# Designing a minibinder for endoribonuclease YbeY

The target is endoribonuclease YbeY from Actinomycetota.

Target sequence: MSLIDLELIDAPEELRASALAALDAAGVAEGHLAVALVESVRIRQLNREHRSRDEPTDVLSFPIDEEPGAGPRELGDVVICPEHTEDLTEATVHGVLHLCGMDHETDSGEMLALQGRVLASLVGEHRSDR

Starting binder sequence: MSFAYRFARRALRLMREIARAADRFDNRELRALIRSRFVELYLEQLRELREERARRGDGARVDREEEREIRRQFRRVYKAAIRTFAKVRVYV

Folding the sequences together gives this model.
């Protein structure tokens, strides 16, 4: 039996499906993670502290257990600033794939390809009236 | 005294032990040490809870809620220990 424990912090409930879809696509069946929306001042502070860039950004991911192991897995945190993000669903999927150990800056395109497939599947689930 | 409170006290002792030993490890080793020690603490607490319930005959519903709380406390203190003593990775 798999167990994902997803904490949404100041984030709309609709992002739960986005995060779960990303986890499923990456083959992660157990773990805890948080997805938080924060304001520009806070994400700027985090960006400065962790990346030495004193400016806001759209999303930051802070992985902890990038691989499974004994005991409960802590995947880490995805932090999103809606003021600097065009698409919260995309930022969520992107950030969660990073928590799963994927890195589009060093791979051969696997992360962004997977991200595209996840986003396409979510559009099919979110039906709008025609 | 709740199991969550006992876990927090044991976690503080473990944090002090890690602080005293941290200089002896590179970041990868330190992260592995922190993980292994906190997982050990979590499993000990879970075993103790299950043993106490067996002695008292408590129901399964109470068992699940208390186990969730122990897991939540593990999550909180383990993340704090990594952030306090090790270097965290960050992606955009």
């Amino acid at each position: 039996m798999s167990l994902i424990d997803l904490e949404l912090i100041d984030a709309p409930e609709e992002l739960r499906a986005s995060a779960l879809a990303a986890l499923d696509a990456a083959g992660v069946a157990e773990g805890h993670l948080a997805v938080a929306l924060v304001e520009s001042v806070r994400i700027r502070q985090l960006n400065r502290e962790h990346r030495s860039r004193d400016e806001p950004t759209d999303v930051l991911s802070f992985p902890i257990d990038e691989e499974p192991g004994a005991g409960p897995r802590e995947l880490g945190d995805v932090v999103i600033c809606p003021e600097h993000t065009e698409d919260l669903t995309e930022a969520t999927v992107h950030g969660v794939l990073h928590l799963c150990g994927m890195d589009h800056e060093t791979d051969s395109g696997e992360m962004l390809a997977l991200q595209g497939r996840v986003l396409a599947s979510l559009v099919g689930e979110h039906r709008s009236d025609r | 005294m709740s199991f969550a409170y006992r876990f927090a006290r044991r976690a503080l002792r473990l944090m002090r032990e890690i602080a005293r030993a941290a200089d002896r490890f590179d970041n990868r080793e330190l992260r592995a040490l922190i993980r292994s020690r906190f997982v050990e603490l979590y499993l000990e607490q879970l075993r103790e809870l299950r043993e106490e319930r067996a002695r008292r005959g408590d129901g399964a519903r109470v068992d699940r809620e208390e186990e969730r709380e122990i897991r939540r406390q593990f999550r909180r203190v383990y993340k704090a220990a990594i952030r306090t003593f090790a270097k965290v990775r960050v992606y955009v």

All structures and binding outcomes here are computed predictions, not measurements.

## Step 1

The starting binder is the first template, the design each variant is compared with. What does R to Y at position 35 do?

Result: The variant ranks lower and is discarded. On binder helix 2, R35 forms a salt bridge with target D65 and hydrogen bonds to the backbone of target loop residues A70, G71 and P72. Tyrosine still bonds to G71 and P72 but is uncharged, so the lost salt bridge probably matters.

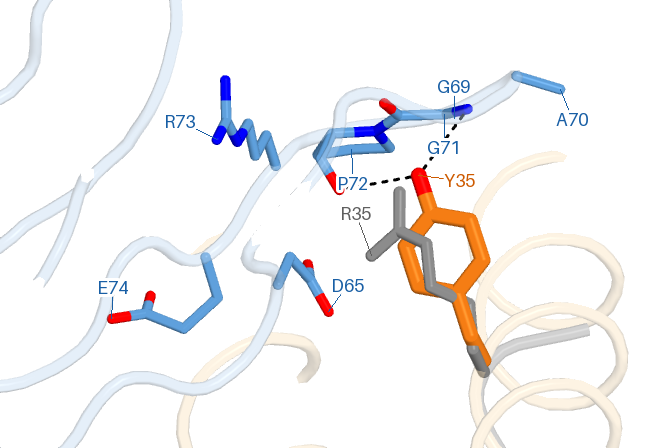
R (gray) to Y (orange) at position 35, with target residues including D65, G71 and P72 (blue). In every panel, a dashed line is a polar contact in that particular model; only those that persist from model to model count as bonds in the text.

## Step 2

What follows from M to P at position 1 with Y to K at position 91?

Result: The ranking is about the same, and the template stays. Position 1 has no lasting target contact either way. In the binder's tail, K91 trades tyrosine's hydrogen bond to target E66 for a salt bridge with target D103, while keeping the backbone pairing with target S61.

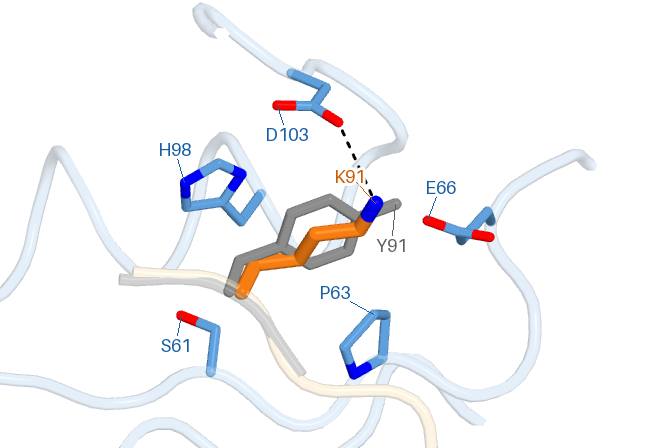
Y to K at position 91, with target S61, E66 and D103.

## Step 3

How does V to Y at position 92 fare?

Result: The predicted effect is neutral, so valine stays. The binder's last residue adds packing against target T57, and its backbone lets go of target H104 but still bonds to H94 and H98. Relying on backbone contacts may make this position tolerant.

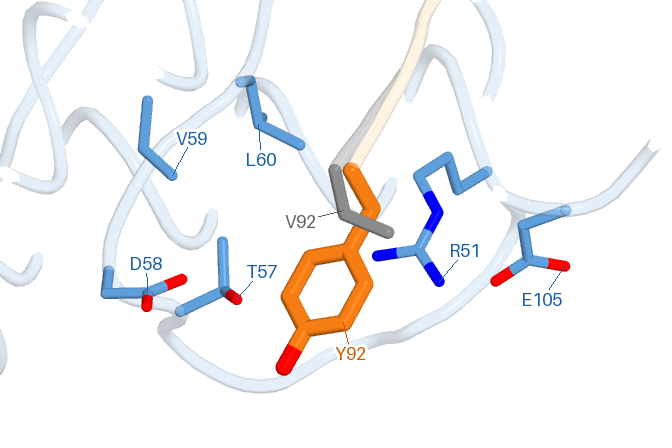
V to Y at position 92, with target R51 and T57.

## Step 4

What about F to M at position 74?

Result: The modelled interaction gets weaker, and the mutation is dropped. On binder helix 3, F74 rests against target P72, whereas methionine finds no stable contact. Aromatic faces pack well against proline rings, which may explain the difference. The tail also loses some contacts with target E66 and H104.

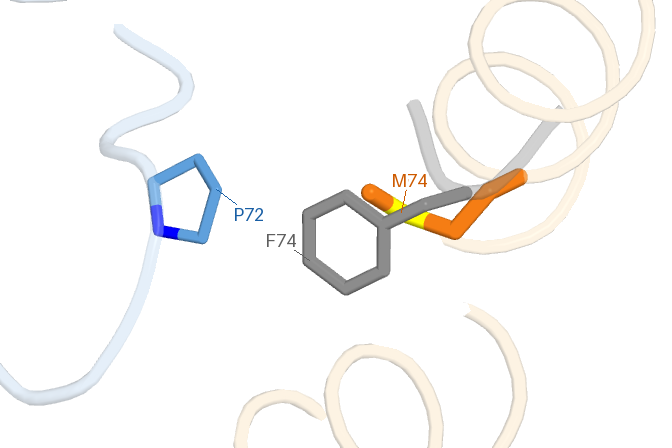
F to M at position 74, with target P72.

## Step 5

What does R to Q at position 31 change?

Result: The ranking holds roughly level, and the template stays. On binder helix 2, R31 hydrogen bonds to the backbone of target I64. Glutamine only grazes that residue, suggesting the bond is dispensable.

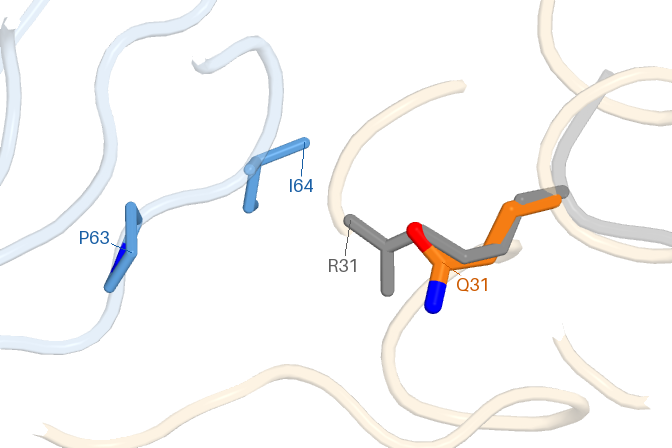
R to Q at position 31, with target P63 and I64.

## Step 6

How do R to E at position 35 and K to Y at position 79 fare together?

Result: The pair ranks far lower and is discarded. Binder E35 loses arginine's salt bridge and hydrogen bonds, and target D65 may repel it. On helix 3, binder Y79 replaces a salt bridge to target D77 with a hydrogen bond, and binder R83 loses its own bridge to D77. Either mutation could contribute.

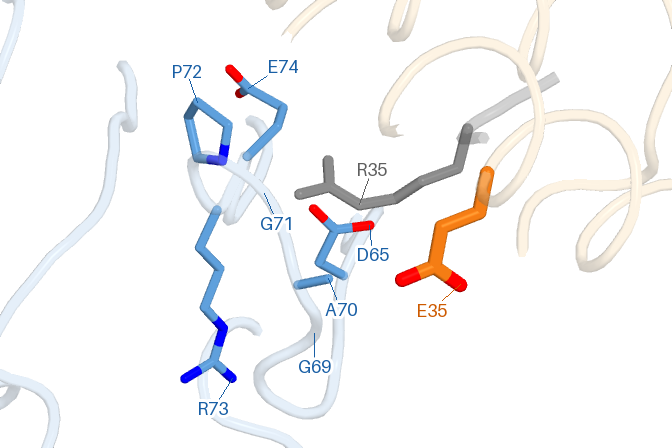
R to E at position 35, with target D65, G69 and A70.

## Step 7

What happens with R to Y at position 83 and Y to K at position 91?

Result: The modelled interaction gets stronger, and this variant becomes the template. On binder helix 3, Y83 exchanges a salt bridge with target D77 for a hydrogen bond and lays its ring against the target's hydrophobic F62 and I64. Binder K91 again pairs with target D103. The neutral step 2 hints that Y83's packing matters more, though Y83 is not tested alone.

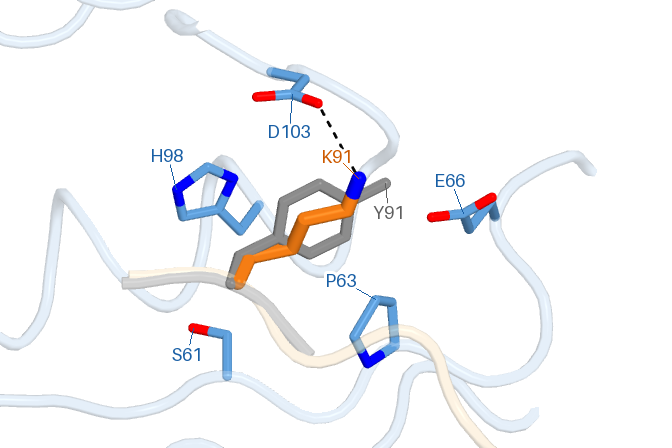
Y to K at position 91, with target P63, H98 and D103.

## Step 8

What is the effect of V to Y at position 90?

Result: The predicted effect is negative, so valine stays. In the binder's tail, V90 nestles among target H50, R51, L60 and F62. Tyrosine gains a hydrogen bond to R51 but loses L60, while binder V88 leaves target P63. The ring may fit this site poorly.

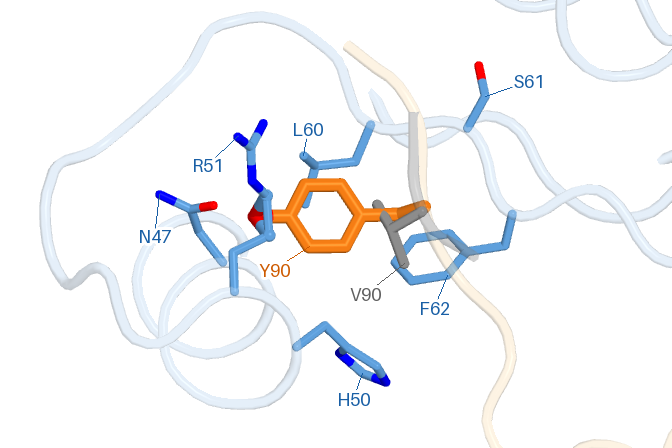
V to Y at position 90, with target H50, R51, L60 and F62.

## Step 9

What about R to I at position 35 with R to K at position 75?

Result: The modelled interaction gets much weaker, and neither mutation is kept. Binder I35 holds none of arginine's contacts. On helix 3, binder K75 keeps a salt bridge with target D5 but loses the one with E30. Position 35 is a plausible cause, given step 1, but the effects are not separated.

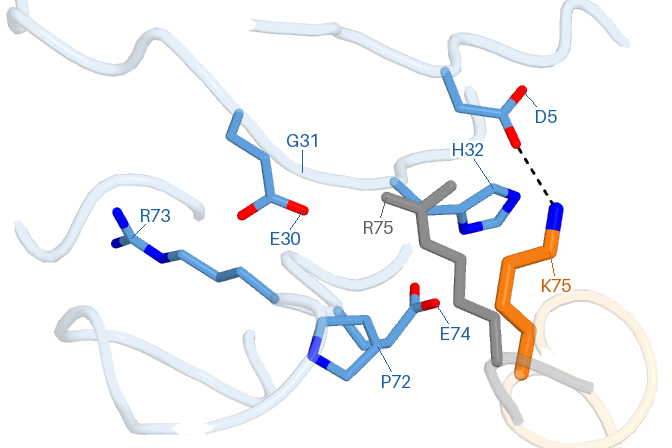
R to K at position 75, with target D5, E30 and H32.

## Step 10

What do K to Y at position 91 and V to W at position 92 do?

Result: The ranking hardly moves, so the template stays. Binder Y91 gives up the salt bridge with target D103, while binder W92 adds packing and a hydrogen bond to target E105. The changes may cancel, or the preserved backbone bonds may matter more than either side chain.

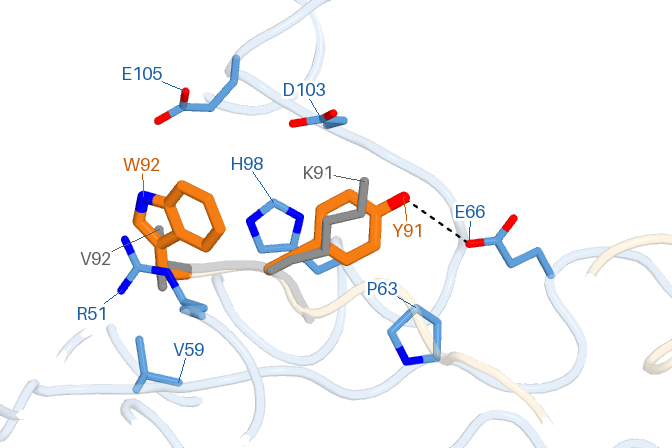
K to Y at position 91 and V to W at position 92, with target R51, D103 and E105.

## Step 11

How does R to V at position 71 fare?

Result: The modelled interaction is essentially unchanged, and arginine stays. Both side chains reach target P72 from binder helix 3, so neither length nor charge seems necessary here.

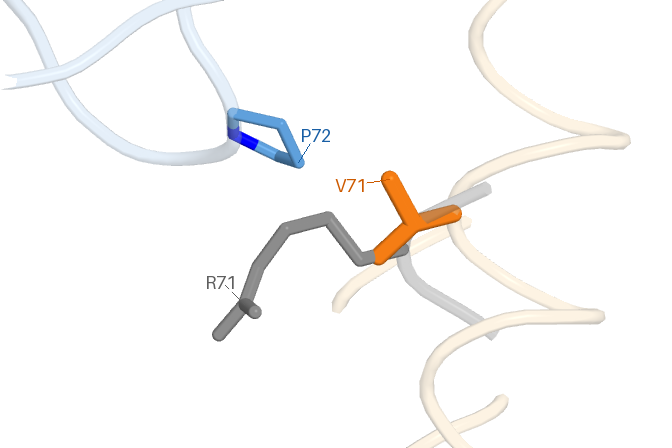
R to V at position 71, with target P72.

## Step 12

What follows from R to A at position 31 with F to M at position 74?

Result: This pair ranks lower and is set aside. Alanine loses the bond to target I64, and methionine again leaves target P72, although binder F38 now touches that proline. Step 4 suggests the mutation at position 74 could explain the drop by itself.

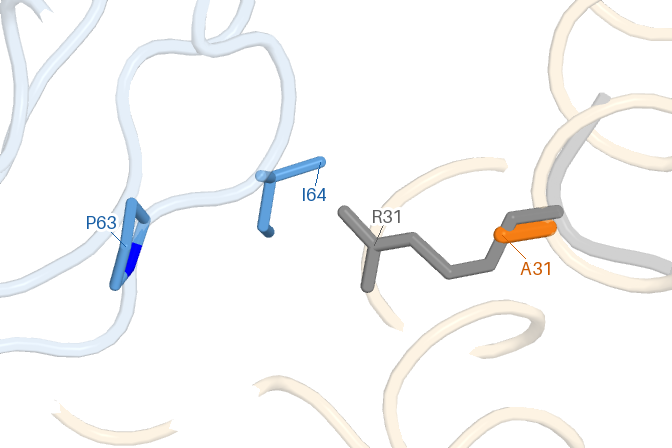
R to A at position 31, with target P63 and I64.

## Step 13

What does F to Y at position 74 do?

Result: The predicted effect is neutral, and the template stays. Tyrosine keeps an aromatic ring against target P72 and adds a hydrogen bond to its backbone. Meanwhile, binder R35 shifts its hydrogen bonding from the backbone of target A70, G71 and P72 to that of E67, possibly offsetting any gain.

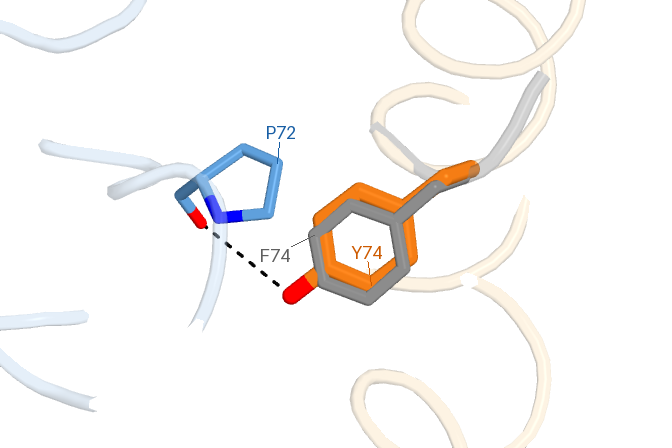
F to Y at position 74, with target P72.

## Step 14

What about R to W at position 71?

Result: The modelled interaction gets weaker, so the mutation is dropped. Tryptophan still touches target P72, but binder F74 no longer does, and binder R35 loses its bond to target G71. Since valine is tolerated here, the bulky ring may be crowding its neighbours.

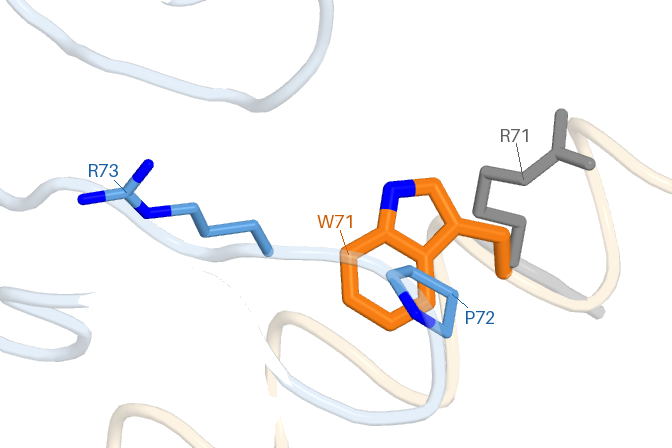
R to W at position 71, with target P72 and R73.

## Step 15

How do R to L at position 35 and I to W at position 82 fare?

Result: The predicted effect is strongly negative, and the template stays. Binder L35 merely brushes target A70 and P72, without arginine's polar bonds. On helix 3, binder W82 lies against target I64, as isoleucine does. Binder V39, R71 and V88 also lose packing, and the cost cannot be divided between the mutations.

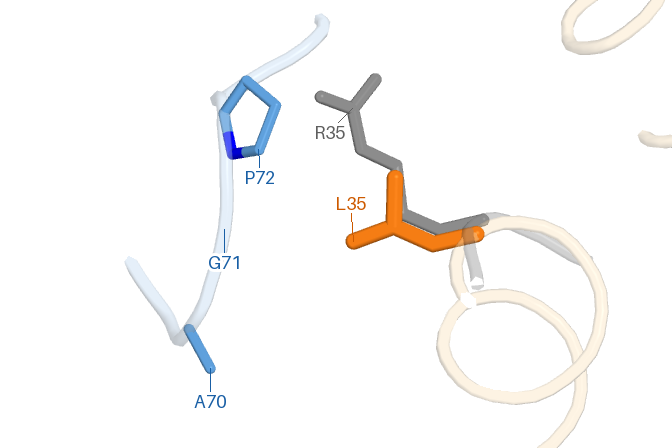
R to L at position 35, with the old binder overlaid on the new pose and target A70, G71 and P72 shown.

## Step 16

What happens with R to M at position 35 and V to L at position 90?

Result: The variant ranks lower and is discarded. Binder L90 keeps all of valine's packing partners, whereas uncharged binder M35 only skims target D65. The contacts point toward position 35, although neither mutation is tested alone.

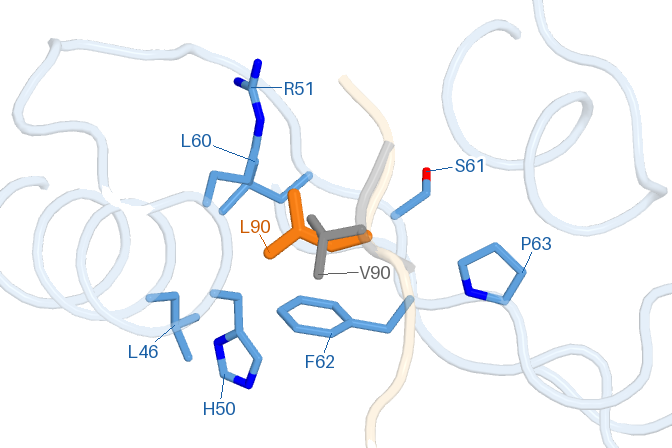
V to L at position 90, with target H50, R51, L60 and F62.

## Step 17

What does R to Y at position 75 do?

Result: The variant ranks higher and becomes the template. Binder Y75 gives up salt bridges with target D5 and E30, stays against target H32, and adds packing with target P72 and E74. The ring's broader contact probably outweighs the lost charge pairs.

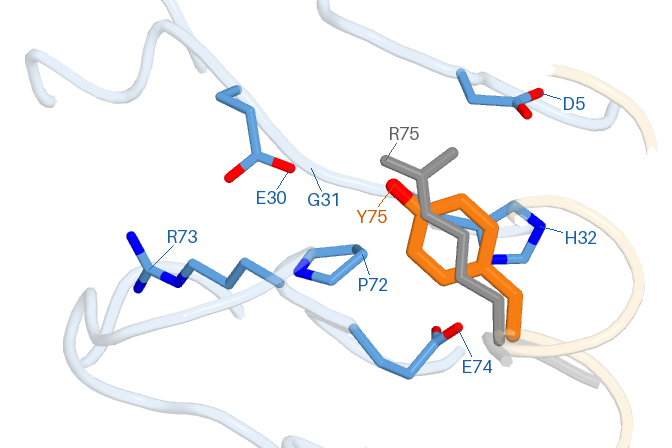
R to Y at position 75, with target D5, E30, H32, P72 and E74.

## What the predictions favor

The best design comes from step 17 and ranks far higher than the start. It carries R to Y at position 75, R to Y at position 83 and Y to K at position 91.

Final sequence: MSFAYRFARRALRLMREIARAADRFDNRELRALIRSRFVELYLEQLRELREERARRGDGARVDREEEREIRRQFYRVYKAAIYTFAKVRVKV

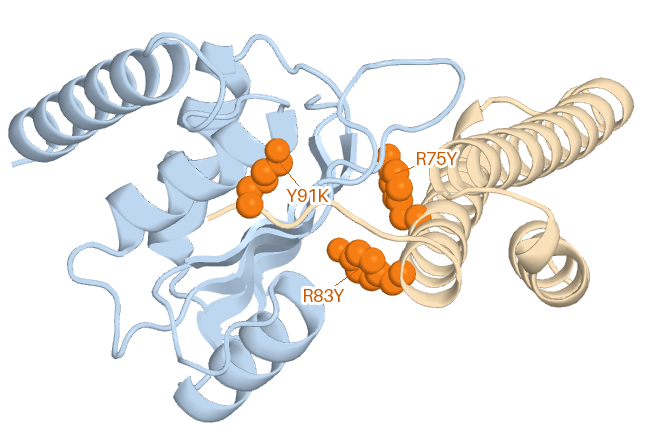
The final complex, with the target pale blue, the binder pale orange and side chains that differ from the start as orange spheres.

On binder helix 2, the predictions favor arginine at position 35, which pairs with target D65 and bonds to the nearby loop backbone. Every variant replacing it ranks lower.

On binder helix 3, they favor aromatic side chains: phenylalanine or tyrosine at 74 and tyrosine at 75 around target P72, and probably tyrosine at 83 against target F62 and I64. Binder Y78 and K79 bond to target D65 and D77 respectively, though neither is tested alone.

In the binder's tail, valine suits position 90. Positions 91 and 92 attach partly through their backbones and tolerate the alternatives tried.

The predictions argue against acidic or uncharged residues at binder position 35, methionine at 74, tryptophan at 71 and tyrosine at 90.